Q: What is the target, and where is its site?

A: It is the protein with UniProt accession O27280, or possibly one domain of it. The site is rich in charged residues and spans strands, loops and a helical patch.

Q: Here is the target sequence: MDSMNVPEVLEIKRIVEESESVKTFIFSWDFRREVRPGQFVMVWDFRDEKPMSVSLIDPVRSEIGISIRRVGEFTDRVHGLSEGDLLGIRGPYGRGFELMGRDILLVGGGIGMAPLAALADEATARGMRVDALVAARTADELLFLDRLEAAGVNISTCTDDGSCGFKGFAHERLLTLEENHDMAAVCGPEPMMFQVMRILDERDVPAQLSLERYMKCAVGICGQCCLDDTGFRVCAEGPVFWSQELSRVREFGRYRRDPAGRRVPW

And here is the starting antibody Fv: VH: QVQLVQSGAEVKKPGSSVKVSCKASGGTFRSYAISWVRQAPGQGLEWMGRIIPRFGRANYAQKFQGRVTITADKSTSTAYMELSSLRSEDTAVYYCARDDQYEGHFDPWGQGTAVTVSS VL: DIQMTQSPSSLSASVGDRVTITCRASQSISYYLSWYQQKPGKAPKLLIYAASSLQSGVPSRFSGSGSGTDFTLTITSLQPEDFATYYCQQSDDTPRTFGQGTKVEIK

Computed backbone of the complex, before any changes:
């Protein structure tokens, strides 16, 4: 039986407080189940199960970290847990980021920095030059700055309210940055990713973007994570897509679907 | 670079309390914790507790539970450690140190605050 | 609490010698082990973190190794300025705990 499809009950080894609303939960992990940046896991609190991005991949210590933002009942319950408490984890699932070239740009909005923090670790370990544009609504919501700095990442920040770094949106800050990267990786609010993708496409920078969709099975069977127009399943063909793959998707950046399948504006 | 600057040396009577400050210079606490470590004369290092100043959440070594209070004022980038019901064996140098939440190592350290408890 | 035991408690060595200090944890601490140098009247200074990662600005003659329960700090050409006391510290669990220290004296 493939153990990736059955939740494994794991003890929370360590909790790192990243912001008022974001915590990273660290678990021991058997790396015979390999994990790549951009893949996700399904986190089970014995009541509900939700997809979460892996933000720390440490084969040397046999640990993974999963960063979770408090946004609703499930995440409120998980944030109430302590070290030593149990969670079920199944996965990893999906297609991760692919590294190419020597110079990479990361563009992350809010919790979207979680998979990019894992990618930054891999890129710096390979000797790549890593620039990160870290975006949030306020300074207090900027994530992983200390960790990225310690890894040797060159950080630019922007906040909607101007409380830290550039005042404005990530794509506006991007217009003021150097255009000399071999690739980009983007994760965050879908409207932000759409605007960033347009700029990167105009600059001929190969870009990979990580999408979020409603998920149930996480193995591509139920079809709940499908993109309109193409039929791509986010849990199987994604969550990481090349910008060229997304250019054929009218839905991307324009609307989303709720759990009942209804179109909802962004 | 962030530096930690502590308040000056103190001489105290048994039964009183002492409050030591630790101010970040050249930056803020951001997401780091601040740990407090003491060293009695000629002795090794003893961890007392820590705070995450951004969130005000503190925890303490069991030995000091009930006598130590660690607080922070994020608007001034200053952490505080207060030790009450002082005894002669509390004579020590008290250090604050920046505590990495992921790795748990201490860097940088404050310069230390000598506290002498004598009658 | 995780007990950290250092060996030896003290040693004397000549300039240029290779010095080895060991640290044993009472249970596995994975790679959550740091080494500090403390000179008289000064705050401790971080040398090694994550068992073997050299802190920025620390001379390359210092190295760390080990995992689990057994760890080693090595100085591969002792210099006069290396006269100090050395401490290991685990960060796998709360409370954070230190070894009792190893005093290195230059002959």
């Amino acid at each position: 039986m493939d153990s990736m499809n059955v939740p494994e009950v794991l003890e929370i080894k360590r909790i790192v407080e990243e912001s008022e609303s974001v915590k990273t939960f660290i678990f021991s992990w058997d790396f015979r189940r390999e994990v790549r940046p951009g893949q996700f896991v399904m986190v089970w609190d014995f009541r509900d199960e939700k997809p979460m991005s892996v933000s720390l991949i440490d084969p040397v210590r046999s640990e993974i970290g999963i960063s979770i933002r408090r946004v609703g009942e499930f995440t409120d319950r998980v944030h109430g847990l302590s070290e030593g408490d149990l969670l079920g984890i199944r996965g990893p699932y999906g297609r991760g980021f692919e590294l190419m070239g020597r110079d990479i740009l990361l563009v992350g909005g809010g919790i979207g920095m979680a998979p990019l923090a894992a990618l930054a670790d891999e890129a710096t370990a390979r000797g790549m030059r890593v620039d990160a544009l870290v975006a949030a609504r306020t300074a207090d919501e900027l994530l992983f700055l200390d960790r990225l700095e310690a890894a040797g990442v060159n950080i630019s920040t922007c906040t909607d309210d101007g409380s830290c770094g550039f005042k404005g949106f990530a794509h506006e800050r991007l217009l003021t940055l150097e255009e000399n990267h071999d690739m980009a990786a983007v994760c965050g609010p879908e409207p932000m990713m759409f605007q960033v993708m347009r700029i990167l496409d105009e600059r001929d920078v190969p870009a990979q973007l990580s999408l979020e969709r409603y998920m149930k099975c996480a193995v591509g069977i139920c079809g709940q994570c499908c993109l309109d127009d193409t039929g791509f399943r986010v849990c199987a063909e994604g969550p990481v897509f090349w910008s060229q793959e997304l250019s054929r998707v009218r839905e991307f950046g324009r609307y989303r679907r709720d759990p009942a399948g209804r179109r909802v504006p962004w | 670079q962030v530096q930690l600057v502590q308040s000056g040396a103190e001489v105290k009577k048994p039964g009183s309390s002492v409050k030591v400050s630790c101010k970040a210079s050249g930056g803020t606490f951001r997401s780091y914790a601040i740990s407090w470590v003491r060293q009695a004369p000629g002795q090794g290092l003893e961890w007392m507790g820590r705070i995450i100043p951004r969130f005000g959440r503190a925890n303490y070594a069991q030995k000091f539970q009930g006598r130590v209070t660690i607080t922070a004022d994020k608007s001034t980038s200053t952490a505080y450690m207060e030790l009450s019901s002082l005894r002669s064996e509390d004579t020590a140098v008290y250090y604050c140190a920046r505590d990495d939440q992921y790795e748990g190592h201490f860097d940088p350290w404050g310069q230390g605050t000598a506290v002498t408890v004598s009658s | 609490d995780i007990q950290m035991t250092q060996s030896p408690s003290s040693l004397s060595a000549s300039v240029g010698d290779r010095v080895t200090i060991t640290c044993r944890a009472s249970q596995s601490i994975s790679y959550y082990l740091s080494w500090y140098q403390q000179k008289p009247g000064k705050a401790p200074k971080l040398l090694i973190y994550a068992a073997s990662s050299l802190q920025s600005g620390v001379p390359s003659r210092f190295s760390g190794s080990g995992s689990g329960t057994d760890f080693t700090l090595t100085i591969t050409s002792l210099q006069p300025e290396d006269f100090a006391t050395y401490y290991c510290q685990q960060s796998d669990d709360t409370p954070r705990t230190f070894g009792q220290g190893t005093k290195v004296e230059i002959k």

How are mutants compared?

A: Every structure and outcome here comes from computed models of the complex, with nothing measured. Antibody residues are marked HC (heavy chain) or LC (light chain), and unmarked residues belong to the target. Numbering is sequential along each chain.

Q: What does LC Y31D do?

A: It ranks slightly higher and becomes the working design. In CDR-L1, the tyrosine lies against V60 and R61. Aspartate gives up V60 but forms a salt bridge with R61, and neighboring LC Y32 gains a hydrogen bond to R14. A small polar partner may suit R61 better than a ring.

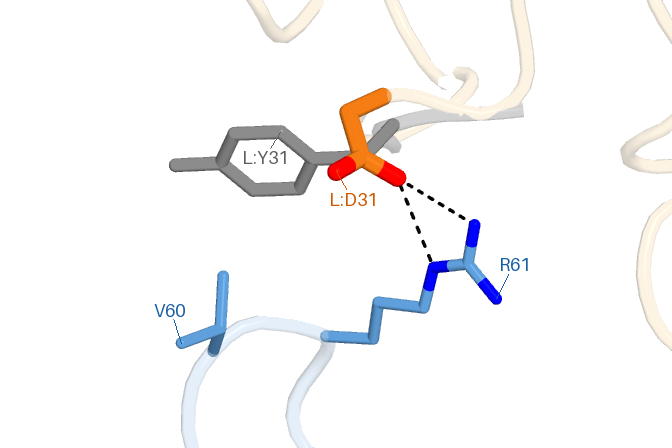
LC Y31D beside V60 and R61, with the old side chain gray, the new one orange and target residues blue. Only one of the repeated predictions is pictured each time, with dashes for its possible hydrogen bonds; only those that persist from model to model count as bonds in the text.

Q: What about HC G27Y/A33G with LC D31S?

A: This mutant ranks far worse. The serine replaces the salt bridge to R61 with hydrogen bonds. Neither mutated CDR-H1 position steadily touches the target, yet nearby HC R30 leaves D146 and E149 for D140. That shift may be the cost.

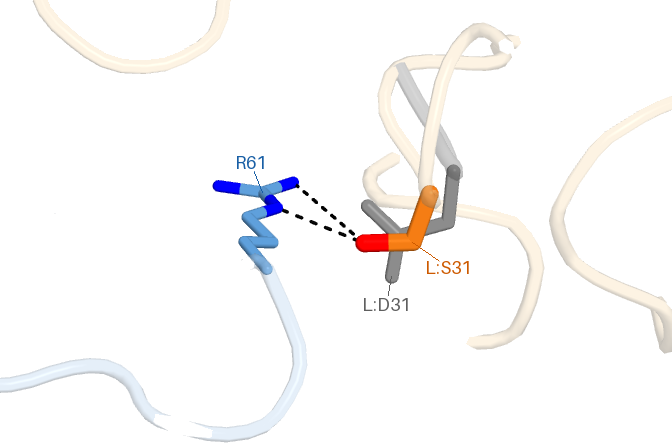
LC D31S beside R61.

Q: And HC R30L/R54Y?

A: By the model, it is far less likely to bind. Leucine rests against D140, losing the arginine's salt bridges to D146 and E149. In CDR-H2, tyrosine contacts S19, E20 and D140 but lacks the old hydrogen bond to the D140 backbone. Removing positive charges probably suits this acidic patch poorly.

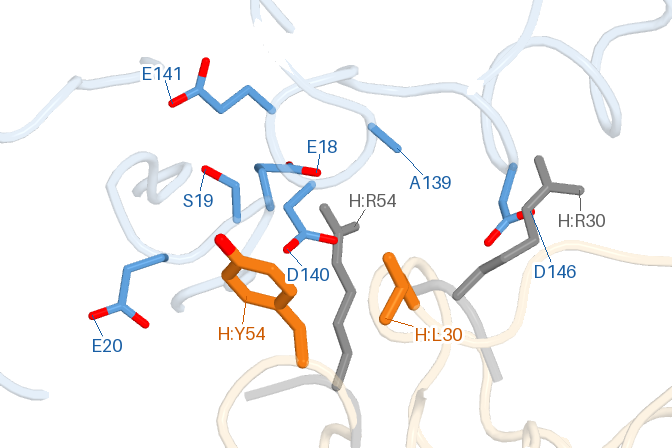
HC R30L/R54Y near S19, E20, D140 and D146.

Q: How does HC A33G/D100Y with LC D31S fare?

A: It ranks lower. The CDR-H3 tyrosine reaches A150, where aspartate has no stable contact, and LC S31 again hydrogen-bonds to R61. HC G33 stays off the target. HC R30 again abandons D146 and E149 for D140, which may outweigh the added packing.

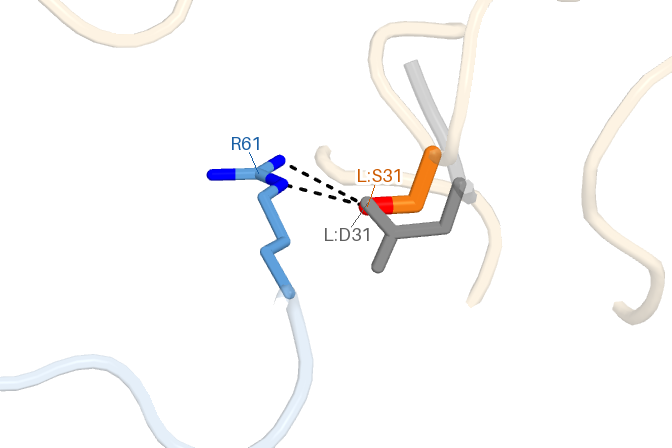
LC D31S next to R61.

Q: What happens with HC H105W and LC D31S?

A: The model finds it slightly more likely to bind, so it becomes the working design. LC S31 trades the R61 salt bridge for hydrogen bonds, suggesting that a charge is unnecessary there. Neither residue at HC 105, in CDR-H3, holds a target contact, and neither mutation can be credited alone.

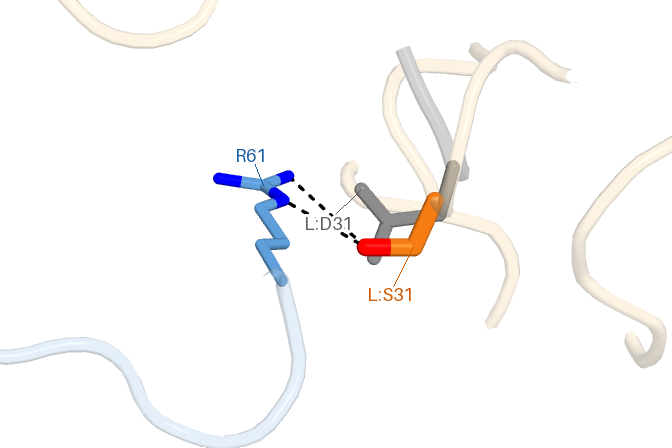
LC D31S with the target's R61.

Q: And HC A33G/R57Y/W105H?

A: This one ranks worse. In CDR-H2, HC R57 forms a salt bridge with E17, despite sitting near the positive K23. Tyrosine keeps no lasting contact, and HC R30 also loses E149. The other mutated positions stay off the target, so lost charge pairing is a plausible cause.

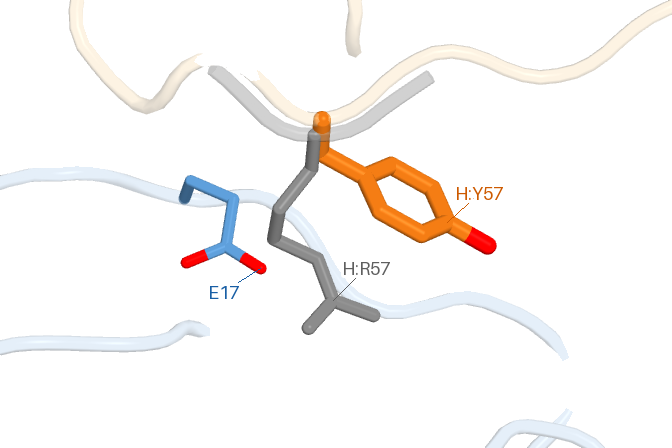
HC R57Y near E17.

Q: What does HC D99E/D100N/W105H give?

A: A far lower ranking. None of these CDR-H3 positions has a firm contact beforehand, and afterward HC N100 only grazes A150. HC R30 switches from D146 and E149 to D140, suggesting an indirect effect on CDR-H1.

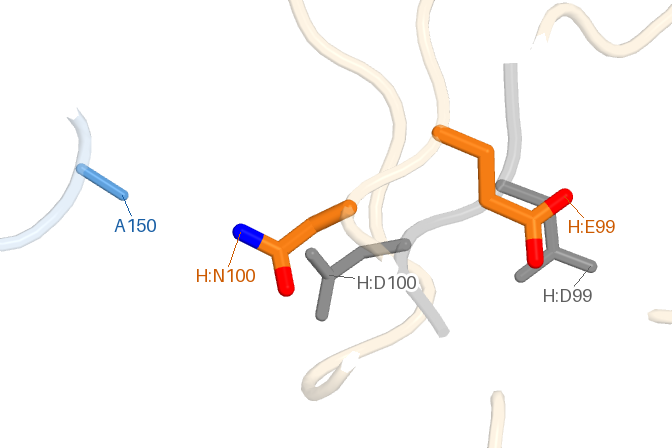
HC D99E/D100N with A150.

Q: How about HC A33G/D100H/W105H?

A: It is less likely to bind, by the model. HC H100 brushes D146 and A150, while the other mutated positions remain out of contact. HC T28 now meets L145 and HC R54 bonds to the E18 backbone, but these gains apparently cannot offset the same HC R30 switch.

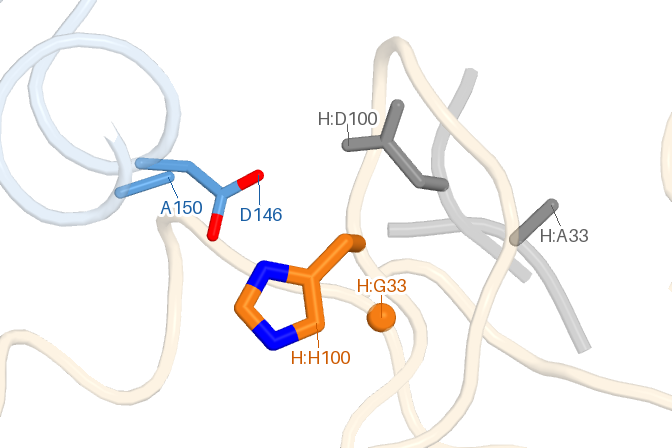
HC A33G/D100H with D146 and A150.

Q: What about HC A33G/W105H with LC S30N/S31N?

A: It ranks better and is carried forward as the working design. LC N30 settles against R61, which the serine only skims, and LC N31 keeps a hydrogen bond to it. The longer amide side chains may fit this arginine better, although the HC mutations could contribute without touching the target.

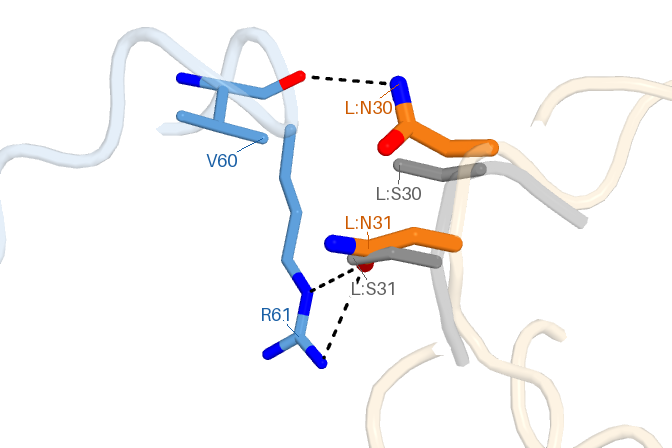
LC S30N/S31N beside V60 and R61.

Q: And HC D100V with LC N30S/N31S?

A: That mutant ranks far lower. The serines keep hydrogen bonding to R61 but lose the close packing. Neither aspartate nor valine at HC 100 steadily meets the target, so the contacts do not explain so large a drop.

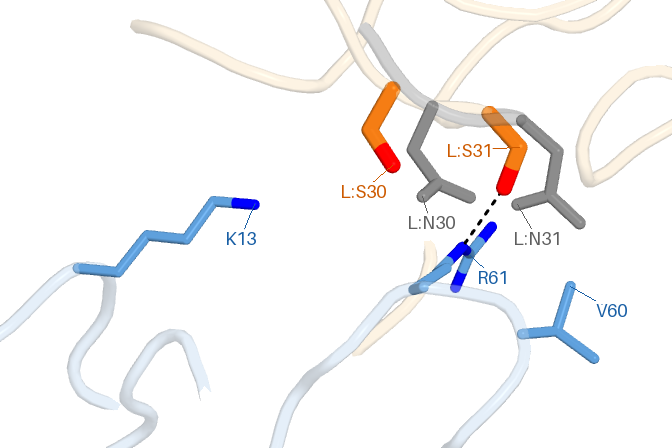
LC N30S/N31S with K13, V60 and R61.

Q: How does HC T28S with LC N30S/N31S compare?

A: It ranks slightly worse than the working design. HC 28, in CDR-H1, has no regular partner either way, so looser packing against R61 may be responsible. The previous mutant has the same serines, which points to HC D100V as its larger problem.

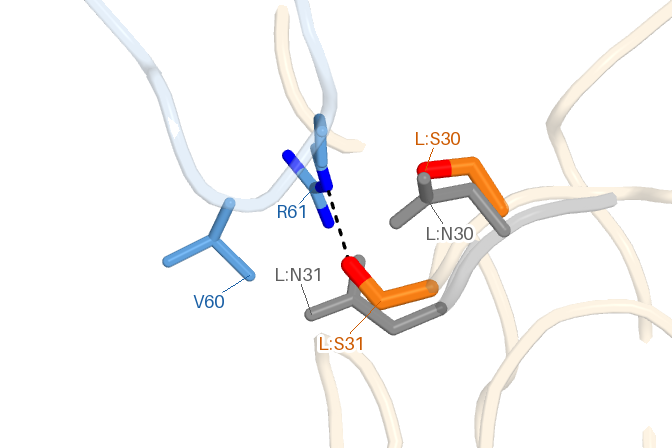
LC N30S/N31S beside V60 and R61.

Q: What comes of HC S31T/F55T with LC D93E?

A: The ranking is about the same, and the working design stays. HC T31 preserves serine's hydrogen bonds to D146. In CDR-H2, HC F55 covers E17, S19 and E20, whereas threonine touches and hydrogen-bonds to E17. New HC R54 contacts with S19, D140 and the L142 backbone may compensate for the missing ring. LC 93, in CDR-L3, remains uninvolved.

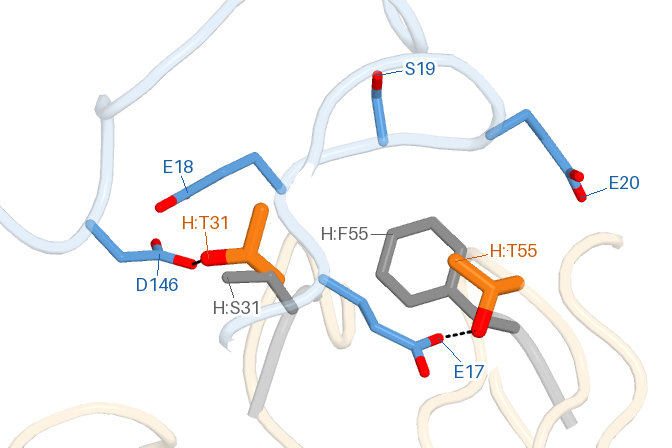
HC S31T/F55T near E17, S19, E20 and D146.

Q: What about HC R54V with LC N30S/N31S?

A: The model makes it far less likely to bind. Valine cannot supply arginine's hydrogen bond to the D140 backbone, and HC R30 loses D146 and E149. The serines again loosen the fit against R61, but their mild showing alongside HC T28S suggests that losing the arginine matters more.

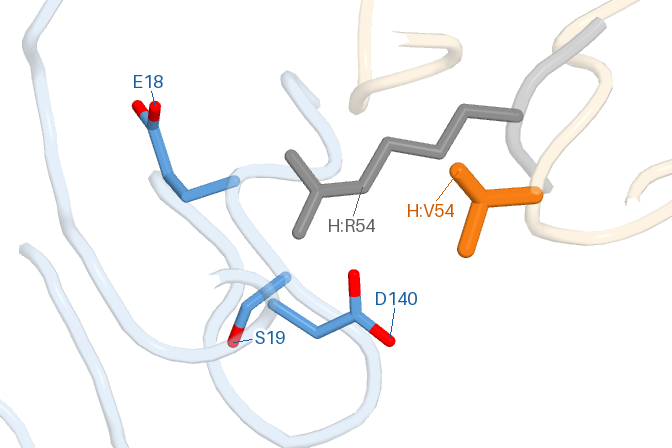
HC R54V near E18, S19 and D140.

Q: And HC F55T/N59R with LC D93E?

A: It ranks about level, leaving the working design unchanged. HC T55 replaces the ring's broad contact with a hydrogen bond to E17 and packing against S19. Previously unengaged, HC 59 gains a salt bridge to E83, while LC E93 finds no partner. HC R54 adds packing and moves its backbone bond from D140 to L142. Gains and losses seem to cancel.

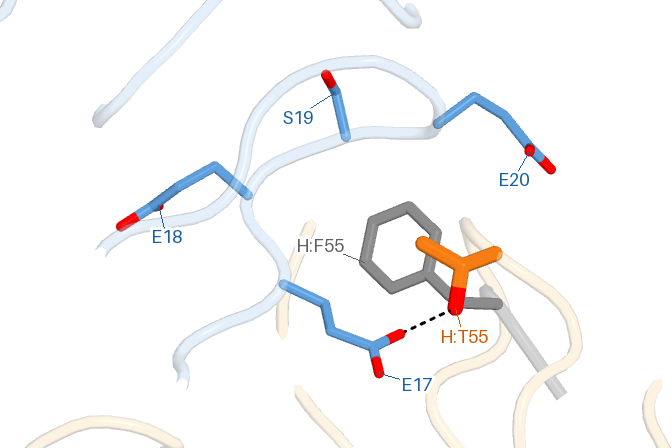
HC F55T beside E17, E18, S19 and E20.

Q: Which design is best overall?

A: The one that differs from the start by HC A33G and LC S30N/Y31N. It ranks far higher than the starting Fv, with a confidently predicted interface.

Its sequence is: VH: QVQLVQSGAEVKKPGSSVKVSCKASGGTFRSYGISWVRQAPGQGLEWMGRIIPRFGRANYAQKFQGRVTITADKSTSTAYMELSSLRSEDTAVYYCARDDQYEGHFDPWGQGTAVTVSS VL: DIQMTQSPSSLSASVGDRVTITCRASQSINNYLSWYQQKPGKAPKLLIYAASSLQSGVPSRFSGSGSGTDFTLTITSLQPEDFATYYCQQSDDTPRTFGQGTKVEIK

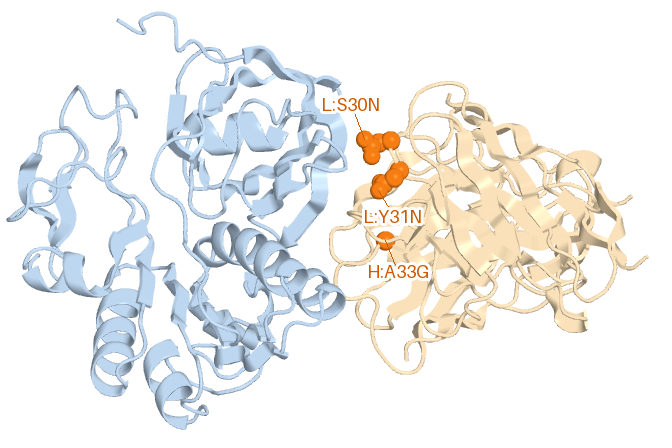
The final complex, with the target pale blue, the binder pale orange and side chains that differ from the start as orange spheres.

Q: What does this target want from a binder?

A: The predictions favor arginines facing its acidic residues: HC R30 at D146 and E149, HC R54 at the D140 backbone, and HC R57 at E17. Around R61 they favor modestly sized polar side chains, with asparagines at LC 30 and 31 in the best design. HC 31 and HC 55 appear to tolerate threonine.

Other modelled contacts are never varied, so alternatives remain unknown. HC Y102 lies against V16, I26 and L56 and hydrogen-bonds to E18 and R147, while LC Y32 bonds to R14 and E63. HC E103 pairs with R61, and LC D92 with K13.

The predictions disfavor replacing those arginines with hydrophobic or aromatic residues, or drawing HC R30 away from D146 and E149. They also favor keeping HC D100. It has no stable target contact, yet every mutant that changes it ranks lower, perhaps because it supports the binding loops.